# A nanobody against a HicA family toxin

The target is a bacterial toxin of the HicA family, part of a type II toxin-antitoxin system. The site lies mainly along its strands, with an adjoining loop and a helical edge, and the binder is a 120-residue nanobody. All structures and outcomes described here are computed, not measured.

Target sequence: MARLKPLPFREIKRRLELKGFVEASQRGSHVKFIRRSLTSIDTVVVPKKTEVPVGTLRSILSQAHIRPEDWDRLE

Starting nanobody: QLQLVESGGGLVQPGGSLRLSCEASGFSIRFYDMAWYRQAPGKQRELVAFILDNDIILYADSVKGRFTISRDNAKNTVYLQMNSLRPEDTAIYYCAKQEQDENLVQRWYWGKGTPVTVSS

This is the structural model for those sequences.
């Protein structure tokens, strides 16, 4: 199982965009990204932080339907 | 308490029009992303239209150009104008509110649905 590391917002945004997400809105320090799926929309909210902790990152990947090993390959 | 009440469904001929309404209570729709989903018998619930709190709008490809989502913040109501209806639009239509829990996880809160039948 891949080990997640804390990442800054800029790197999370870059990797989400490589998986087809686009920045759609922002509320305060939280940015929503969206991606069309077959029958729905994948939505994920990312805090604008210099370090997003692993627990939050794990939730982001789950909501984005990205496997941790696929995520690590986007480095 | 939070409620979403859909109305305006019914039986309509192909090529006809219907306007669905979703009246919200217990929260203000202006602060939330809202959506219409539909579920035909034997199929998964699928997105029809999605309106973000900044009024960016997305439609399913199958309804683009025929359906229009809108909201009236003063009436706390979301609408779906459905034109040029086809038999394949037959489904139960659900209004949905996107919620966010303490951990930023996005979840849908669903209304009870309003049935739409498009048939000759």

Numbering is sequential along each chain and follows no antibody scheme. At the start, the nanobody's CDR1 loop meets target Arg27 and Lys32, CDR2 lies against strand residues including Ala24 and Ile41, and CDR3 reaches His30, Thr43, Val45, Pro47 and the helical Gln63. The framework touches the target loop at Thr39 and Ser40. Each design is compared with its parent, the best design so far.

## Design 1: L52Y

Binder Leu52, in CDR2, rests against target Ala24 and is replaced by tyrosine. L52Y is likely a major setback. No reliable pose emerges, so the cause is uncertain, but a long, rigid ring may not fit where leucine meets the strand.

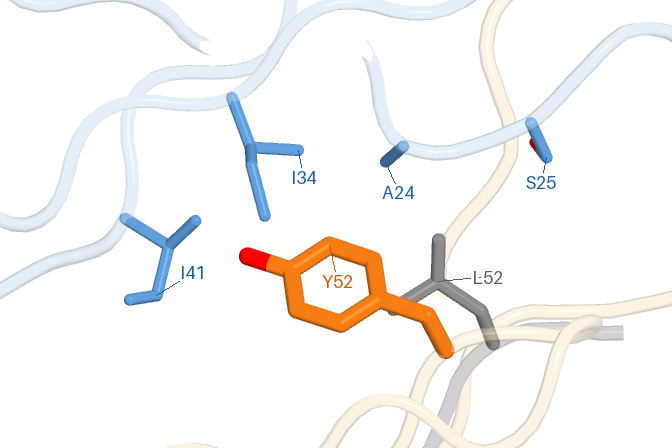
L52Y, with the old side chain in gray, the new one in orange, and target Ala24, Ser25, Ile34 and Ile41 in blue. These views use one predicted model apiece and draw its polar contacts as dashes; the text goes by what most predictions agree on, which may be fewer bonds.

## Design 2: L104G

In CDR3, binder Leu104 lies against target His30 and Pro47, and glycine removes its side chain. The change seems to hurt predicted binding. The variant cannot be placed with confidence; lost nonpolar contact and a floppier loop are both plausible costs.

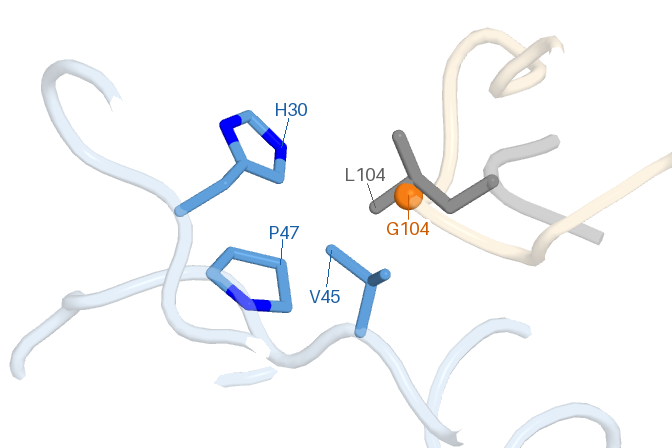
L104G beside target His30, Val45 and Pro47.

## Design 3: F50D

Binder Phe50, a CDR2 residue touching target Ile41, becomes aspartate. Upon F50D, the complex is predicted to form far less readily. Its geometry is uncertain, but a carboxylate beside isoleucine would probably give up water without gaining a polar partner.

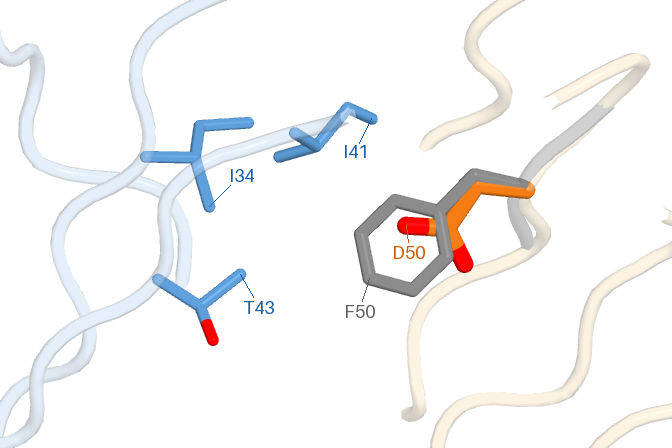
F50D laid onto the parent's pose, with target Ile34, Ile41 and Thr43.

## Design 4: D53F

Binder Asp53, in CDR2, forms a salt bridge with target Arg27 and is exchanged for phenylalanine. The variant is predicted to bind far more tightly than the parent, and D53F is carried forward.

Phe53 lies against target Ser25 and Arg27. Arginine offers more than charge: its methylene chain and flat guanidinium group can both support an aromatic ring. An exposed salt bridge competes with water and often yields little, so the ring probably makes better use of this surface.

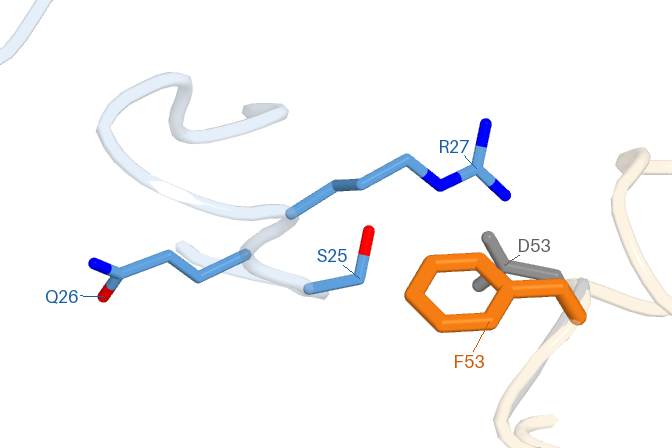
D53F beside target Ser25, Gln26 and Arg27.

## Design 5: F31L

Leucine replaces binder Phe31, a CDR1 residue whose backbone hydrogen-bonds to target Arg27. F31L has an essentially neutral influence on predicted binding, and the parent stays. Leu31 keeps the bond, as expected of a contact made by the main chain.

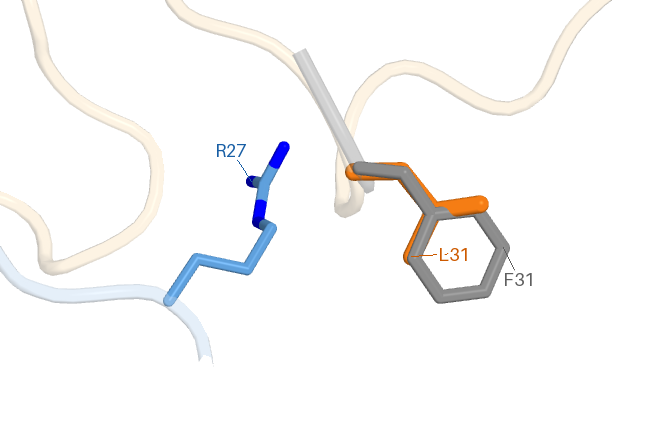
F31L beside target Arg27.

## Design 6: L52Y

Tyrosine again replaces binder Leu52 against target Ala24, now with Phe53 next door. The computed outcome is a greatly destabilized complex. Once more there is no dependable pose, and the repetition suggests that the difficulty lies with tyrosine itself, whichever of the two neighbors it has.

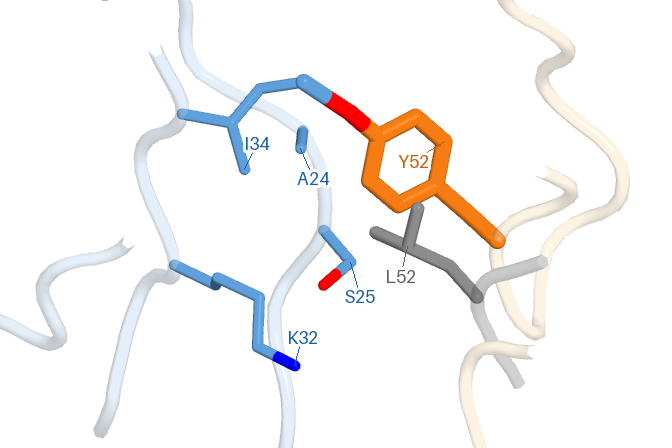
L52Y among target Ala24, Ser25, Lys32 and Ile34.

## Design 7: Q98W

Binder Gln98, in CDR3, hydrogen-bonds to target Lys32 and Thr43 and also nestles against the threonine. The edit to tryptophan is likely a severe setback. No trustworthy pose is available, but the bulky indole lacks glutamine's oxygen for accepting a hydrogen bond from lysine, which may explain the loss.

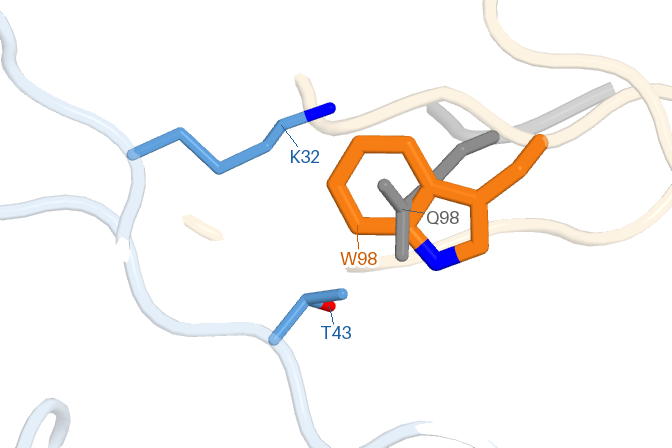
Q98W beside target Lys32 and Thr43.

## Design 8: Q98H

Histidine, a smaller and more polar ring, now takes the place of binder Gln98 at target Lys32 and Thr43. The change seems to hurt predicted binding badly, and the pose is unresolved. Since histidine can form hydrogen bonds, the position probably depends on the reach and geometry of glutamine's amide as well as its polarity.

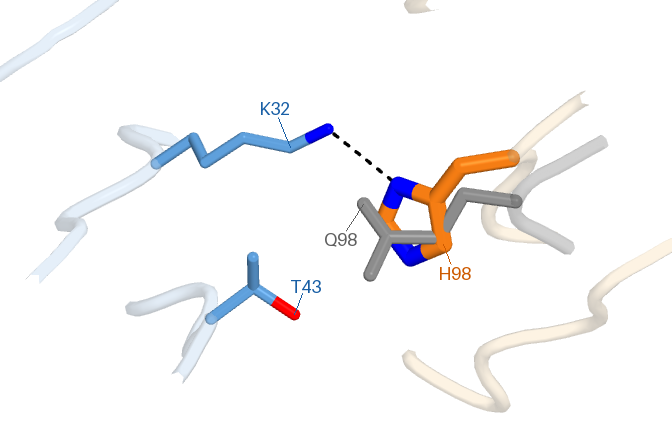
Q98H beside target Lys32 and Thr43.

## Design 9: F53I

Binder Phe53, lying on target Ser25 and Arg27, becomes isoleucine. Upon F53I, the modelled complex forms less readily. Ile53 only grazes Arg27 and no longer covers Ser25. Hydrophobicity alone appears insufficient, as a short, branched chain cannot supply the ring's broad face.

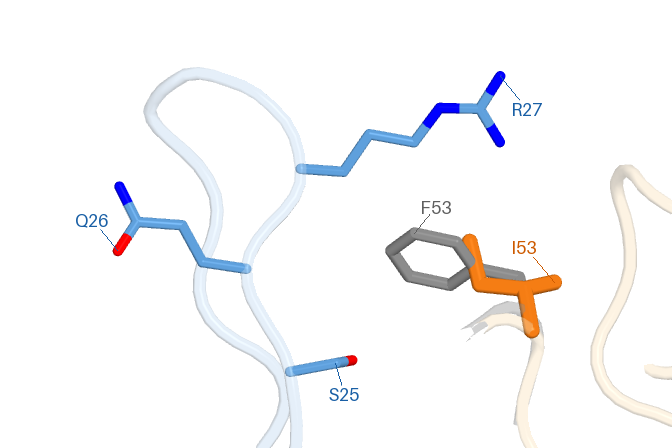
F53I beside target Ser25, Gln26 and Arg27.

## Design 10: L52H

Histidine replaces binder Leu52 over target Ala24. This variant is expected to bind far less tightly than the parent.

His52 still touches Ala24 and adds packing and a hydrogen bond with target Ser25. Elsewhere, binder Gln106 loses a hydrogen bond to target Lys32, while binder Lys64 is no longer near the like charge of target Arg36. These mixed changes do not explain so large a loss, though burying a polar ring may be costly.

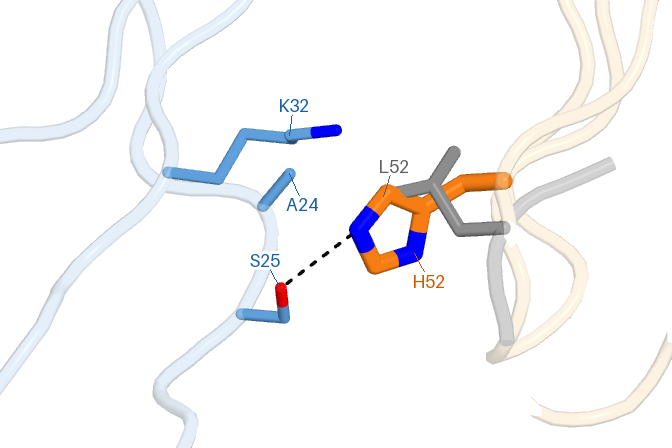
L52H among target Ala24, Ser25 and Lys32.

## Design 11: N103L

Binder Asn103, in CDR3, only brushes Ser59 on the target's helix and is changed to leucine. N103L neither favors nor disfavors modelled binding, and it is not kept. Leu103 is just as marginal a contact, presumably too distant for its nonpolar surface to matter.

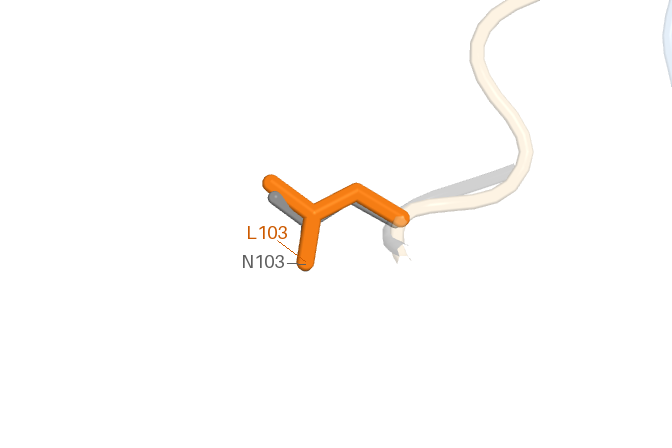
N103L, with no target residue close enough to be drawn.

## Design 12: Q100W

Tryptophan replaces binder Gln100, a CDR3 residue in faint contact with target His30 and Val45. The predicted outcome is a strongly destabilized complex.

Trp100 presses on target Lys32 and Val45, binder Leu52 gains contact with target Ile34, and binder Gln106 bonds to target Thr43. However, framework residues Tyr37, Glu46 and Leu47 lose contacts with target Thr39 and Ser40. The nanobody appears to shift, giving up its hold on the target loop.

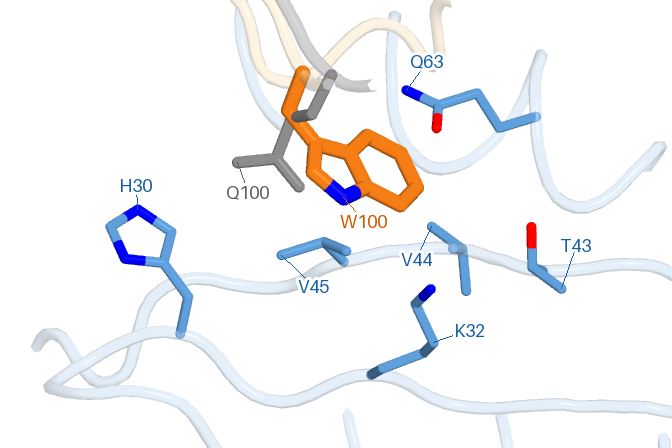
Q100W among target His30, Lys32, Thr43, Val44, Val45 and Gln63.

## Design 13: N54Y

Binder Asn54, in CDR2, hydrogen-bonds to the backbone of target Ala24 and becomes tyrosine. N54Y is likely a large setback. Tyr54 finds no lasting contact with the target. A short amide suits a nearby main chain, whereas tyrosine probably carries its hydroxyl too far out to substitute.

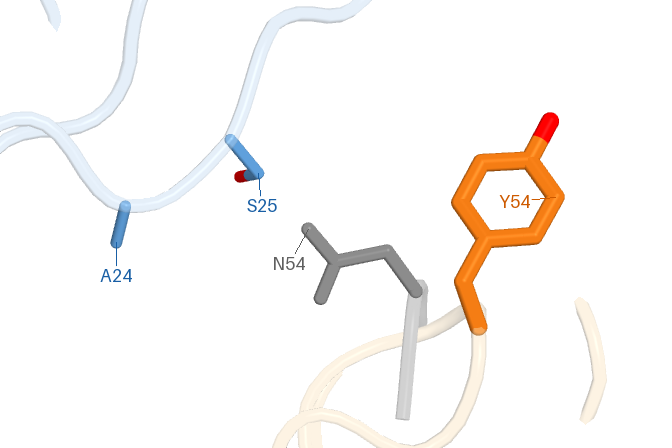
N54Y beside target Ala24 and Ser25.

## Design 14: L58V

Binder Leu58, in CDR2, sits against target Ile34 and Ile41 and is shortened to valine. The change seems to help predicted binding, and L58V joins D53F in the parent.

Val58 keeps the contact with Ile41 and trades Ile34 for target Arg36. Valine favors an extended backbone and may seat this segment more snugly, although the contacts alone do not establish why it does better.

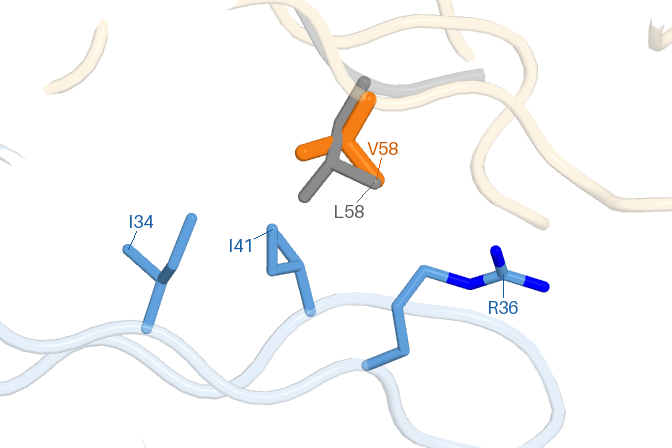
L58V among target Ile34, Arg36 and Ile41.

## Design 15: L52H

In the parent carrying Val58, binder Leu52 still touches target Ala24 and is again changed to histidine. Upon L52H, the complex is predicted to form much less readily. His52 touches Ala24 and Ser25 and bonds to the serine as before, while binder Phe50 loses contact with target Thr43. Taken with tyrosine, this suggests that rings here disturb the surrounding fit.

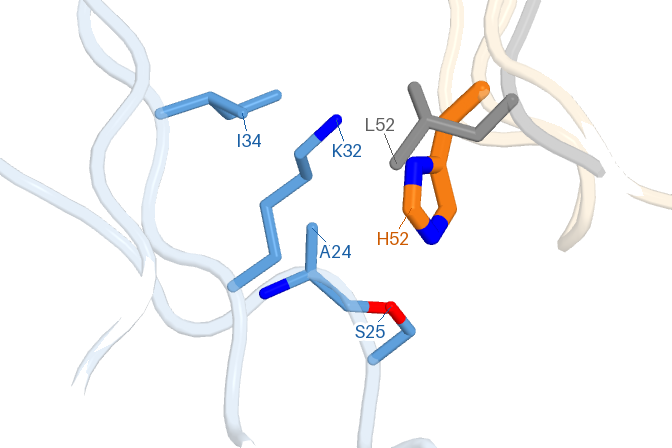
L52H among target Ala24, Ser25, Lys32 and Ile34.

## Design 16: I56K

Binder Ile56, another CDR2 residue against target Ala24, becomes lysine. The variant is predicted to bind about as tightly as the parent, which stays. Lys56 maintains the contact, probably through its methylene groups, with its charge left in water.

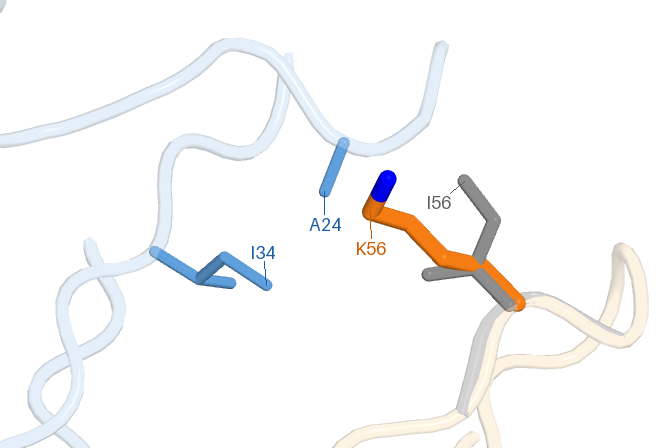
I56K beside target Ala24 and Ile34.

## Design 17: I56Y

Tyrosine next replaces binder Ile56 at target Ala24. I56Y has no clear influence on computed binding and is not kept. Tyr56 touches target Ile34 as well as Ala24, to no evident benefit. Tolerance of such different side chains suggests a position with room to spare.

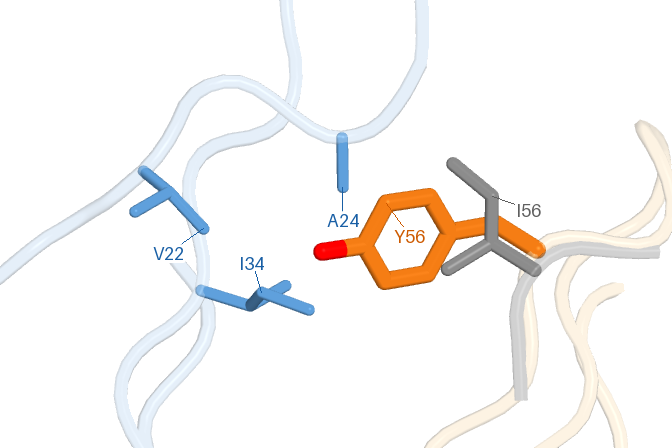
I56Y among target Val22, Ala24 and Ile34.

## Design 18: Q100N

Binder Gln100, lightly touching target His30 and Val45, is shortened by a methylene group to asparagine. The modelled outcome is a much less stable complex.

Asn100 makes no persistent target contact. Binder Leu52 gains target Ile34 and binder Gln106 bonds to target Thr43, but the same framework contacts with Thr39 and Ser40 disappear as with tryptophan. Because larger and smaller residues give similar rearrangements, bulk alone is an unlikely cause. Gln100 may instead help shape CDR3 and so orient the whole nanobody.

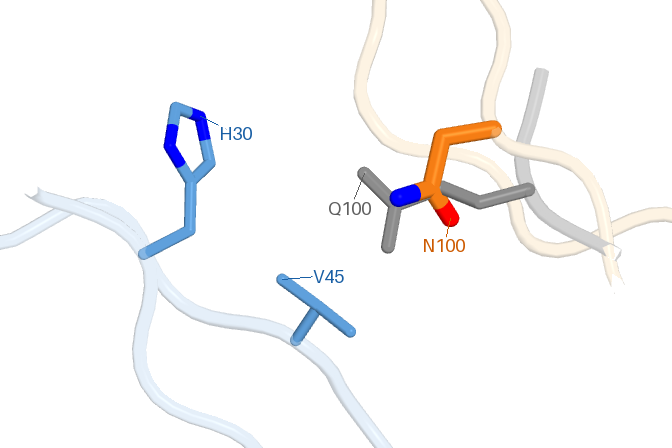
Q100N beside target His30 and Val45.

## Design 19: F31L

Binder Phe31, bonded through its backbone to target Arg27, becomes leucine again, this time alongside Val58. F31L is likely a wash, and the parent stays. The hydrogen bond survives, again suggesting that the ring contributes little here.

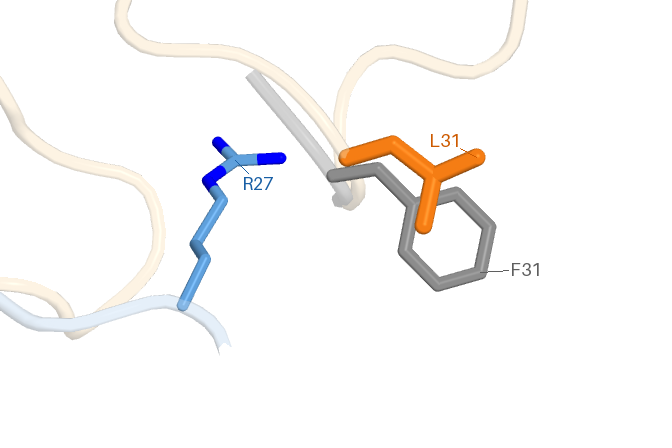
F31L next to target Arg27.

## The resulting nanobody

The best design carries D53F and L58V. It is predicted to bind far better than the starting nanobody, and its interface is modelled with confidence.

Final sequence: QLQLVESGGGLVQPGGSLRLSCEASGFSIRFYDMAWYRQAPGKQRELVAFILFNDIIVYADSVKGRFTISRDNAKNTVYLQMNSLRPEDTAIYYCAKQEQDENLVQRWYWGKGTPVTVSS

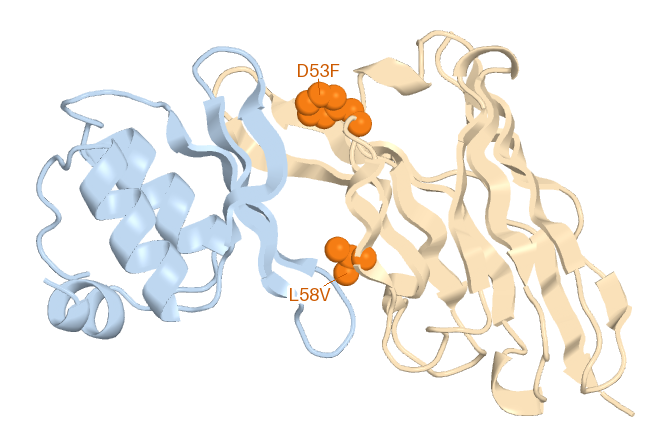
The whole final complex, with the target pale blue, the binder pale orange, and the side chains from D53F and L58V as orange spheres.

## What this target wants from a binder

Along the target's strands, the predictions favor closely fitted nonpolar side chains in CDR2: an aromatic face at binder position 53 against target Ser25 and Arg27, leucine at 52 against Ala24, phenylalanine at 50 against Ile41 and Thr43, and a compact valine at 58 against Arg36 and Ile41. In CDR3 they favor keeping Leu104 over target His30, Val45 and Pro47.

The preferred polar contacts come from amides, with binder Asn54 bonding to the backbone of target Ala24 and binder Gln98 to target Lys32 and Thr43. Binder Gln100 is favored despite its slight contact, apparently because it helps keep the framework on target Thr39 and Ser40. Salt bridges from binder Asp33 to target Lys32 and from binder Asp61 to target Arg36 persist, though no edit tests them.

Binder positions 31, 56 and 103 accept the replacements tried, without predicted gain. The predictions disfavor rings at 52, 54 and 98, aspartate at 50, glycine at 104, aspartate or isoleucine in place of the ring at 53, and tryptophan or asparagine at 100. They also argue against gaining a local contact at the expense of the fit across the rest of the site.